# Tracing a nanobody interface through its substitutions

The starting design is a nanobody (VHH) set against a helical face of a cyanobacterial protein from the polyketide cyclase / dehydrase and lipid transport family.

Target sequence: MNATEKANSIEVATKIAAIASLFKHQFPIAKADLSPWADDSCTRELVDPDSIDISFNFPGVNKNITSRSVLLQIRFYEGKLIGIESSGFGYQGKQWSLSTVENWEFVGDFPPNEVFANKLRRVYRDIFELFQAN

Starting nanobody: QVQLVETGGGLVQPGGSLRLSCAASGFDFDNALIGWARQVPGKGLEWVSYIILEDHARYQDSVKGRFTISRDNAKSTVYLQMNSLKPEDTAVYYCATASASISTGEVTISWGQGTQVTVSS

The nanobody's Leu33, Trp47, Tyr50 and Ile52 gather around the target's helical Ile10 and Ala13, while the rest of CDR2 reaches neighbouring residues, including target Leu34. From CDR3, Ala98 and Val107 meet target Thr14, and Ile102 reaches target Leu22, Asp126 and Leu130.

All structures and binding outcomes here come from computation, with nothing measured in a lab. Numbering runs sequentially along each chain, without an antibody scheme. Each variant is compared with the parent sequence, the best design so far.

## R58Y

What does tyrosine do in place of this CDR2 arginine?

Prediction: The modelled interaction gets stronger, and this variant becomes the parent sequence. Tyr58 keeps arginine's contact with target Asn8 but gives up its hydrogen bond to the target's Thr4 backbone. Elsewhere, Asn31 gains target Ser21 and Leu33 gains target Ile10, so the benefit may come from better overall seating.

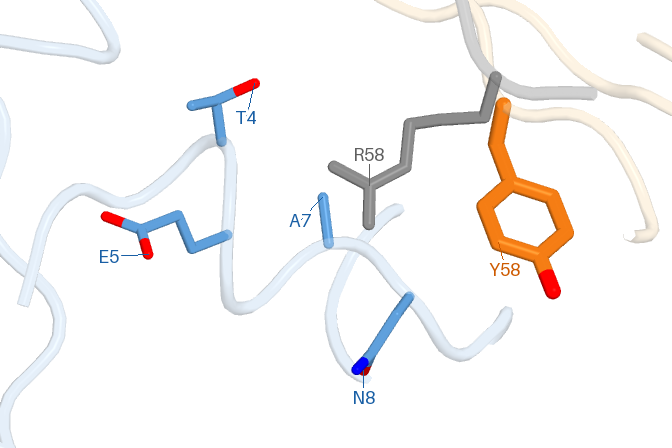
R58Y near target Thr4 and Asn8, with the old side chain gray, the new one orange and target residues blue. The close-ups each come from a single predicted structure, whose polar contacts are dashed; the text counts only contacts that most of the models share.

## A98G

Does this CDR3 methyl group matter?

Prediction: Modelled binding is essentially unchanged, so Ala98 stays. Glycine only grazes target Thr14, where alanine packs. Val107 picks up target Lys15 while Tyr58 loses target Asn8, which may be an even trade.

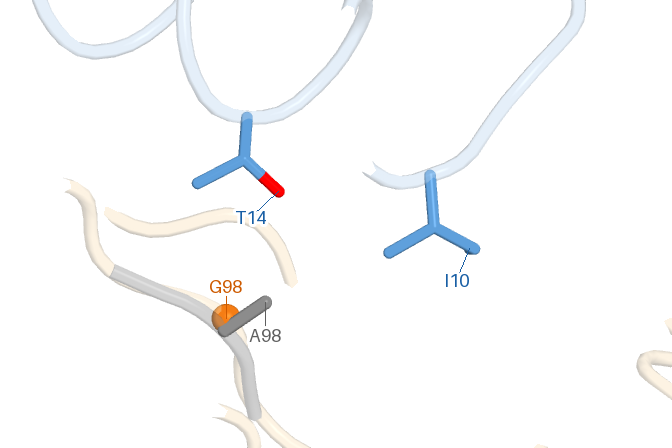
A98G beside target Ile10 and Thr14.

## Y50H, I52G and L53Q

How does a more polar, less bulky CDR2 fare?

Prediction: The variant is far less likely to bind, by the model, and no reliable placement emerges. In the parent, Tyr50 hydrogen-bonds to the target's Ala7 and Ser9 backbone, Ile52 covers target Ala13, Ile16 and Ala17, and Leu53 meets target Leu34. Stripping so much hydrophobic surface probably undermines the interface.

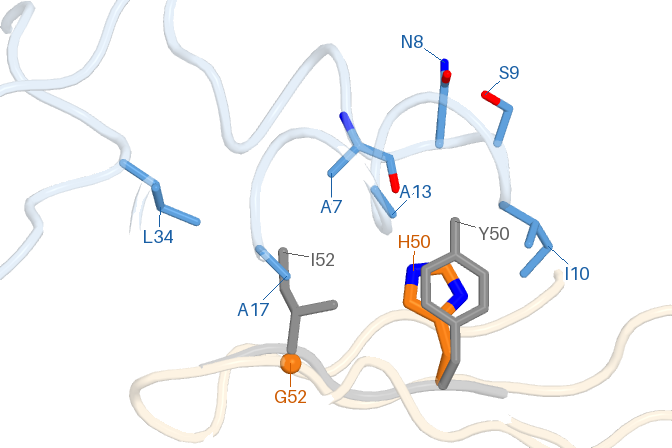
Y50H and I52G laid onto the parent's pose, near target Ala7, Ile10, Ala13 and Ala17.

## Y50F, I52L and L53M

What if the same positions receive hydrophobic replacements?

Prediction: The modelled interaction weakens. Phe50 still lies against target Ile10 and Ala13 but lacks the hydroxyl for backbone hydrogen bonds. Leu52 keeps isoleucine's partners and adds target Leu34, which Met53 leaves for target Ala20. The missing hydroxyl is a plausible cause, though it is not isolated.

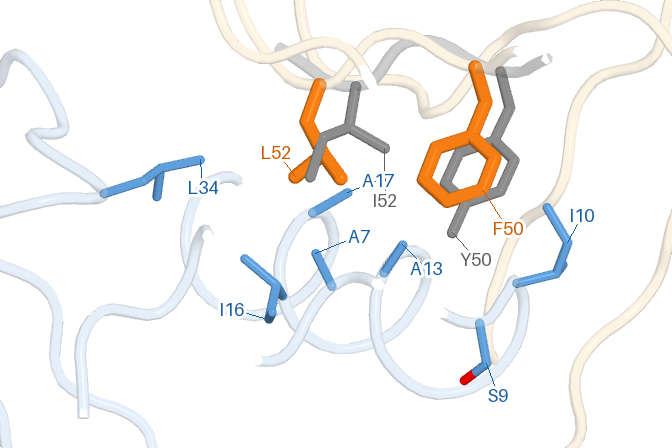
Y50F and I52L near target Ser9, Ile10, Ala13 and Leu34.

## L33F, L53Y and V107L

Is there room for a larger residue in each CDR?

Prediction: The likelihood of binding holds steady, by the model, and the parent stays. Phe33 adds target Thr14, and Leu107 adds target Ile10. Tyr53 swaps target Leu34 for Ala20 and Ala32, hydrogen-bonding to the latter's backbone, while Glu54 forms a salt bridge with target Lys31. The bulk fits, without net benefit.

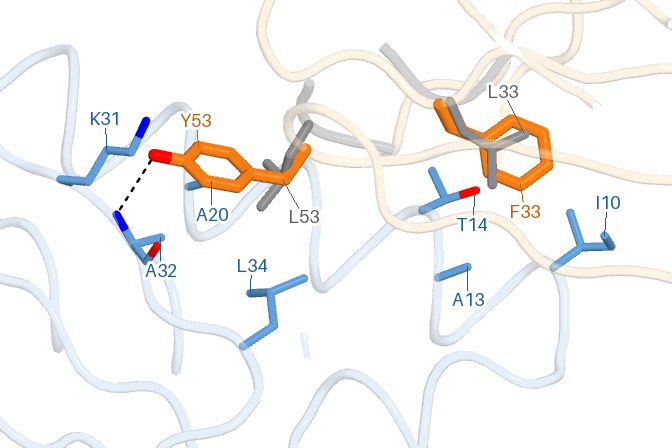
L33F and L53Y near target Ile10, Thr14, Ala20 and Ala32.

## L53Y, Y58A and V107H

What happens when CDR2 gains one tyrosine and loses another, and CDR3 gains a histidine?

Prediction: Predicted binding is weaker. Tyr53 again reaches target Ala20 and Ala32, and His107 keeps valine's contacts with target Glu11 and Thr14. Ala58 leaves target Asn8 and finds no stable partner. Losing that ring may be the cost, although the other substitutions could contribute.

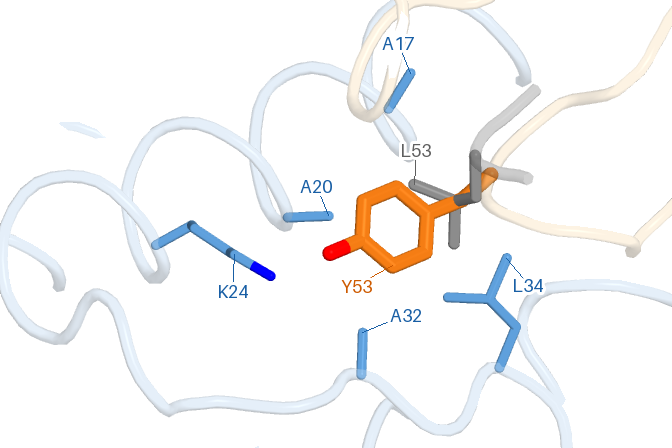
L53Y near target Ala20, Ala32 and Leu34.

## N31R, I52H and H56W

How do arginine in CDR1 and new rings in CDR2 perform?

Prediction: The modelled interaction gets much weaker. Arg31 hardly reaches target Ser21, which asparagine contacts. His52 keeps target Ala17 but loses Ala13 and Ile16, while Trp56 spreads from target Leu34 onto Ile16 and Ala17. A polar ring at 52 probably suits this nonpolar patch poorly.

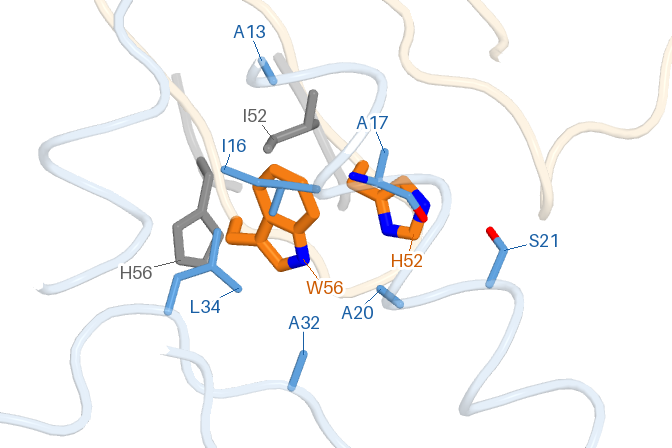
I52H and H56W near target Ala13, Ile16, Ala17 and Leu34.

## S101W, I102H and S103L

What comes of reshaping this stretch of CDR3?

Prediction: Binding becomes less likely, by the model. Trp101 and Leu103 only brush target Leu130 and Glu129, respectively, as the serines do. His102 retains target Leu22 but loses the Asp126 contact and the backbone hydrogen bond to Leu130, suggesting that the loop slips from its anchor.

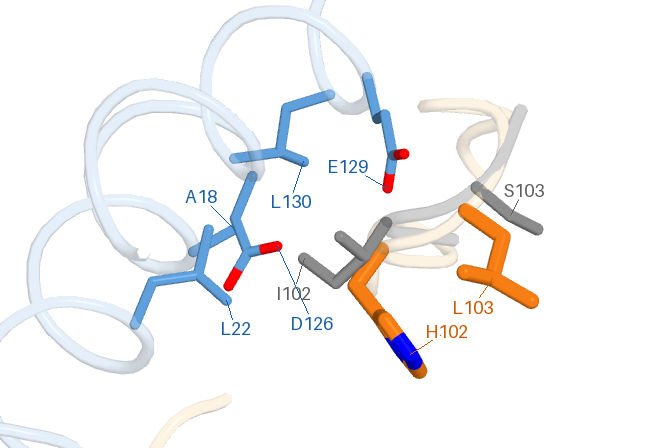
I102H and S103L near target Leu22, Asp126, Glu129 and Leu130.

## L33Y, H56F and G105Y

How does an aromatic substitution in each CDR play out?

Prediction: Modelled binding falls sharply, with no dependable bound arrangement. In the parent, Leu33 meets target Ile10 and Ala13, His56 meets target Leu34, and Gly105 skims target Lys15, Glu129 and Leu130. Tyrosine might crowd position 105 or bury a hydroxyl at 33, but the effects cannot be separated.

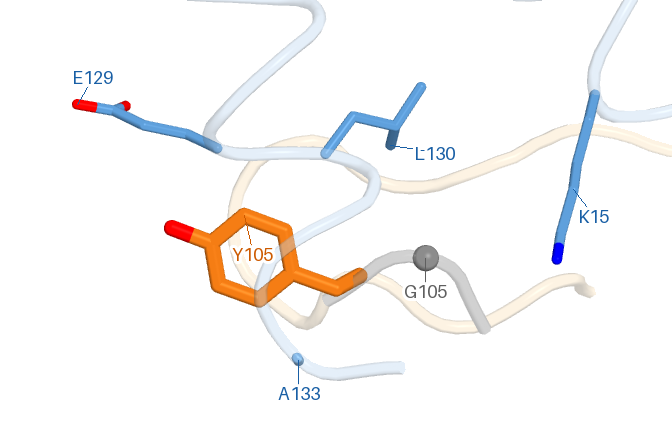
G105Y near target Lys15, Glu129 and Leu130.

## G105D

What does a negative charge do at this CDR3 glycine?

Prediction: The modelled interaction gets weaker. Asp105 forms a salt bridge with target Lys15, which glycine only skims. However, Ile102 loses target Leu22, Asp126 and its hydrogen bond to Leu130. The loop may need glycine's small size or backbone freedom to seat Ile102.

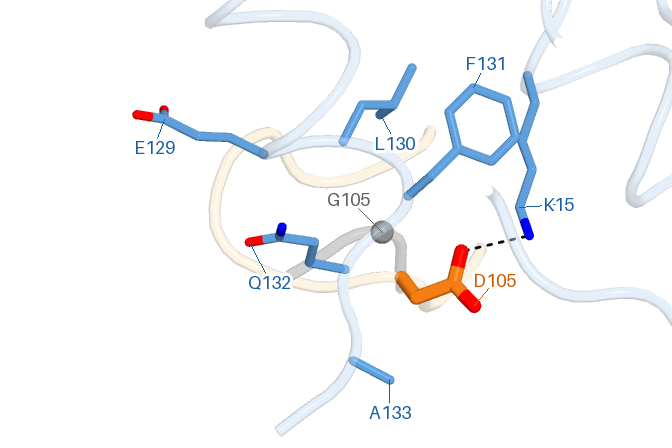
G105D near target Lys15, Glu129 and Leu130.

## L33I, S99L and S101L

What about isoleucine in CDR1 with leucines in CDR3?

Prediction: This variant is much less likely to bind, by the model. Ile33 keeps target Ala13 but trades Ile10 for Thr14 and Ala17, and Ile52 loses target Ile16. Like the serines, Leu99 and Leu101 scarcely reach target Thr14 and Leu130. These modest shifts do not explain so large a drop.

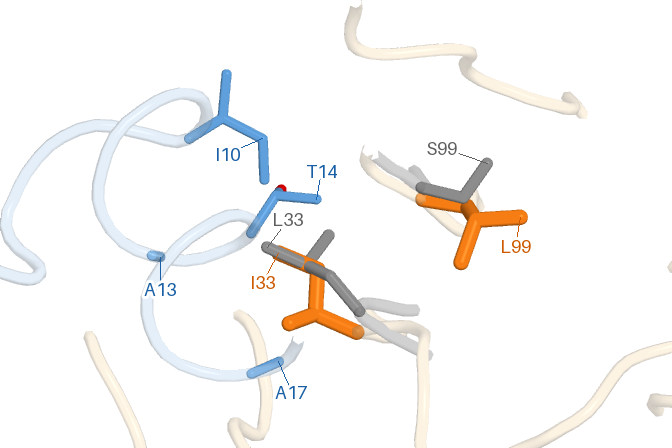
L33I and S99L near target Ile10, Ala13, Thr14 and Ala17.

## L53I, A98R and I109V

How does a CDR3 arginine fare alongside conservative swaps in CDR2 and CDR3?

Prediction: Modelled strength stays about level, and the parent is retained. Ile53 adds target Ile16 and Ala20 to Leu34. Arg98 reaches target Ile10 and hydrogen-bonds to Thr14, while Val109 loses a faint touch on Ile10 and Val107 loses target Glu11. Position 98 appears to tolerate very different sizes.

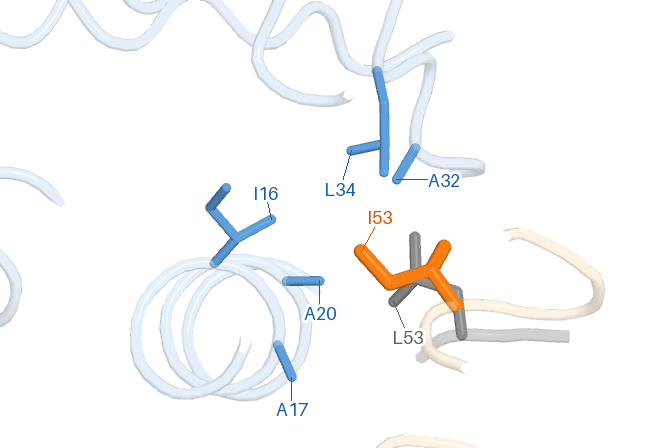
L53I near target Ile16, Ala20 and Leu34.

## H56F

What does this CDR2 phenylalanine do alone?

Prediction: The variant is about as likely to bind, by the model, so His56 stays. Phe56 keeps target Leu34 and adds Thr4 and Ala7. Its neutrality suggests that the tyrosines, or the combination, account for the earlier L33Y, H56F and G105Y result.

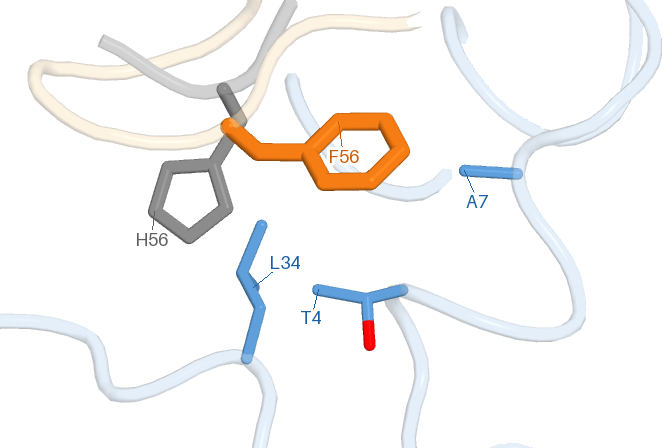
H56F near target Thr4, Ala7 and Leu34.

## I52N

Can a polar amide replace this CDR2 isoleucine?

Prediction: The modelled interaction becomes far weaker. Asn52 abandons target Ala13, Ile16 and Ala17, only grazing Thr4 and Leu34. Nanobody residues 31, 33 and 56 also lose contacts. Those nonpolar target side chains offer an amide no hydrogen-bond partner, which probably explains the loss.

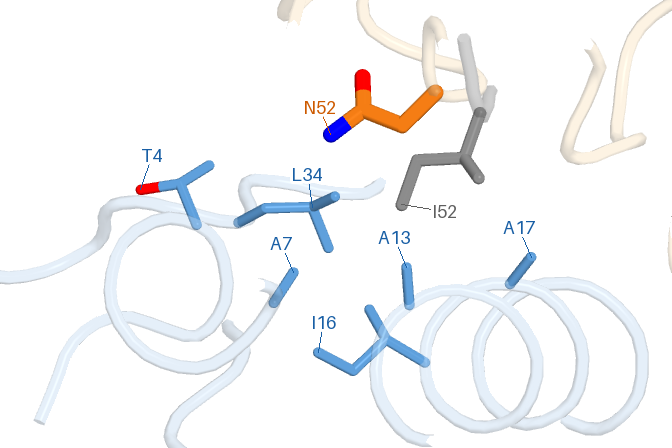
I52N near target Ala13, Ile16, Ala17 and Leu34.

## E106K

Does reversing this CDR3 charge matter?

Prediction: Predicted binding barely moves, and Glu106 is kept. Neither side chain holds a lasting contact with the target, so charge here seems unimportant.

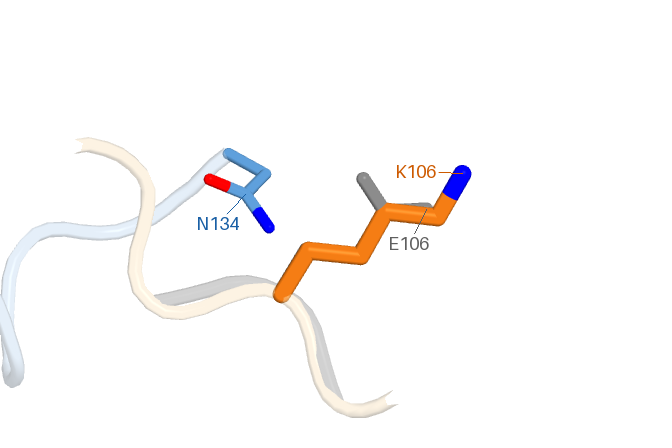
E106K with target Asn134.

## T104S

What does trimming this CDR3 threonine do?

Prediction: The modelled interaction is much the same, leaving the parent in place. Both residues merely brush target Glu129 and Ala133, so the methyl group probably contributes little.

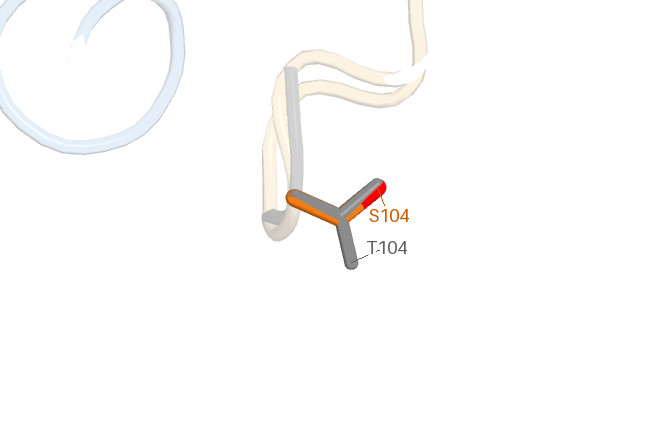
Close-up of T104S.

## N31D, H56Y and A98G

How do a CDR1 aspartate, a CDR2 tyrosine and a CDR3 glycine combine?

Prediction: The modelled interaction gets stronger, and all three are carried forward. Asp31 keeps target Ser21, adding a hydrogen bond to it and a salt bridge with target Lys24. Tyr56 keeps target Leu34, hydrogen-bonds to its backbone and reaches Thr4. Gly98 eases off target Thr14, and Tyr58 exchanges target Asn8 for a hydrogen bond to Thr4. Since A98G alone is neutral, the new polar contacts are the likelier source, though neither N31D nor H56Y is isolated.

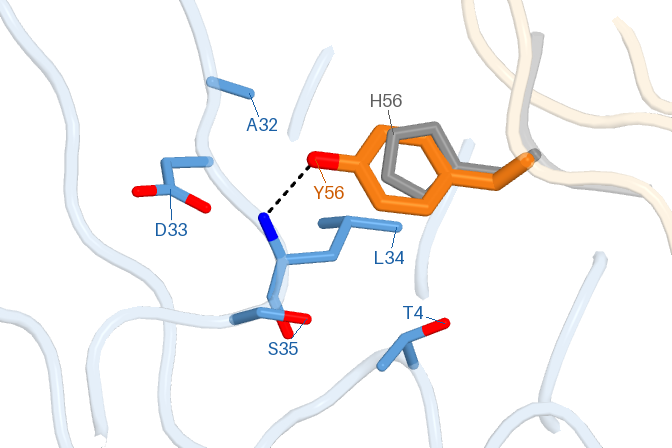
H56Y near target Thr4 and Leu34.

## What this target wants

The best design carries N31D, H56Y, R58Y and A98G. It has a confidently modelled interface and is far more likely to bind than the start, by the model.

Final nanobody: QVQLVETGGGLVQPGGSLRLSCAASGFDFDDALIGWARQVPGKGLEWVSYIILEDYAYYQDSVKGRFTISRDNAKSTVYLQMNSLKPEDTAVYYCATGSASISTGEVTISWGQGTQVTVSS

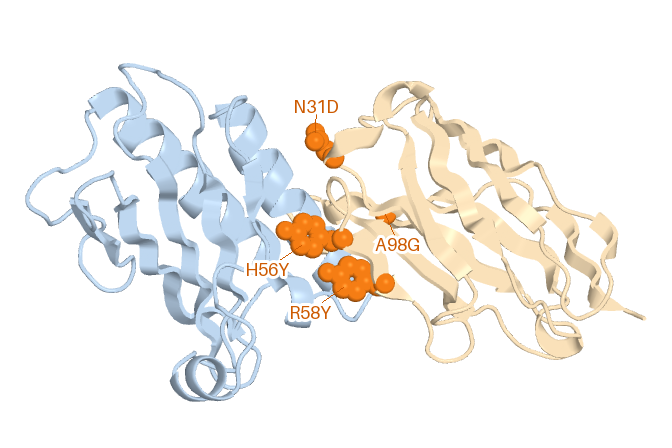
The final complex, with the target pale blue, the nanobody pale orange and changed side chains as orange spheres.

The predictions favor a hydrophobic centre, with the nanobody's Leu33, Trp47, Tyr50, Ile52 and Leu53 covering the target's Ile10-to-Ala20 helix face and Leu34. Ile52 has the clearest support. At the rim, they favor tyrosines at 50, 56 and 58, which combine packing with hydrogen bonds to target backbone, and an acidic residue at 31 facing target Lys24.

In CDR3, they favor Ile102 against target Leu22 and Asp126, glycine at 105, and Val107 on target Glu11, Thr14 and Lys15. Positions 98, 104 and 106 look tolerant.

The predictions argue against polar residues at 52, a salt bridge gained at the expense of Ile102's contacts and, less certainly, bulky hydrophobic replacements for the serines at 99, 101 and 103.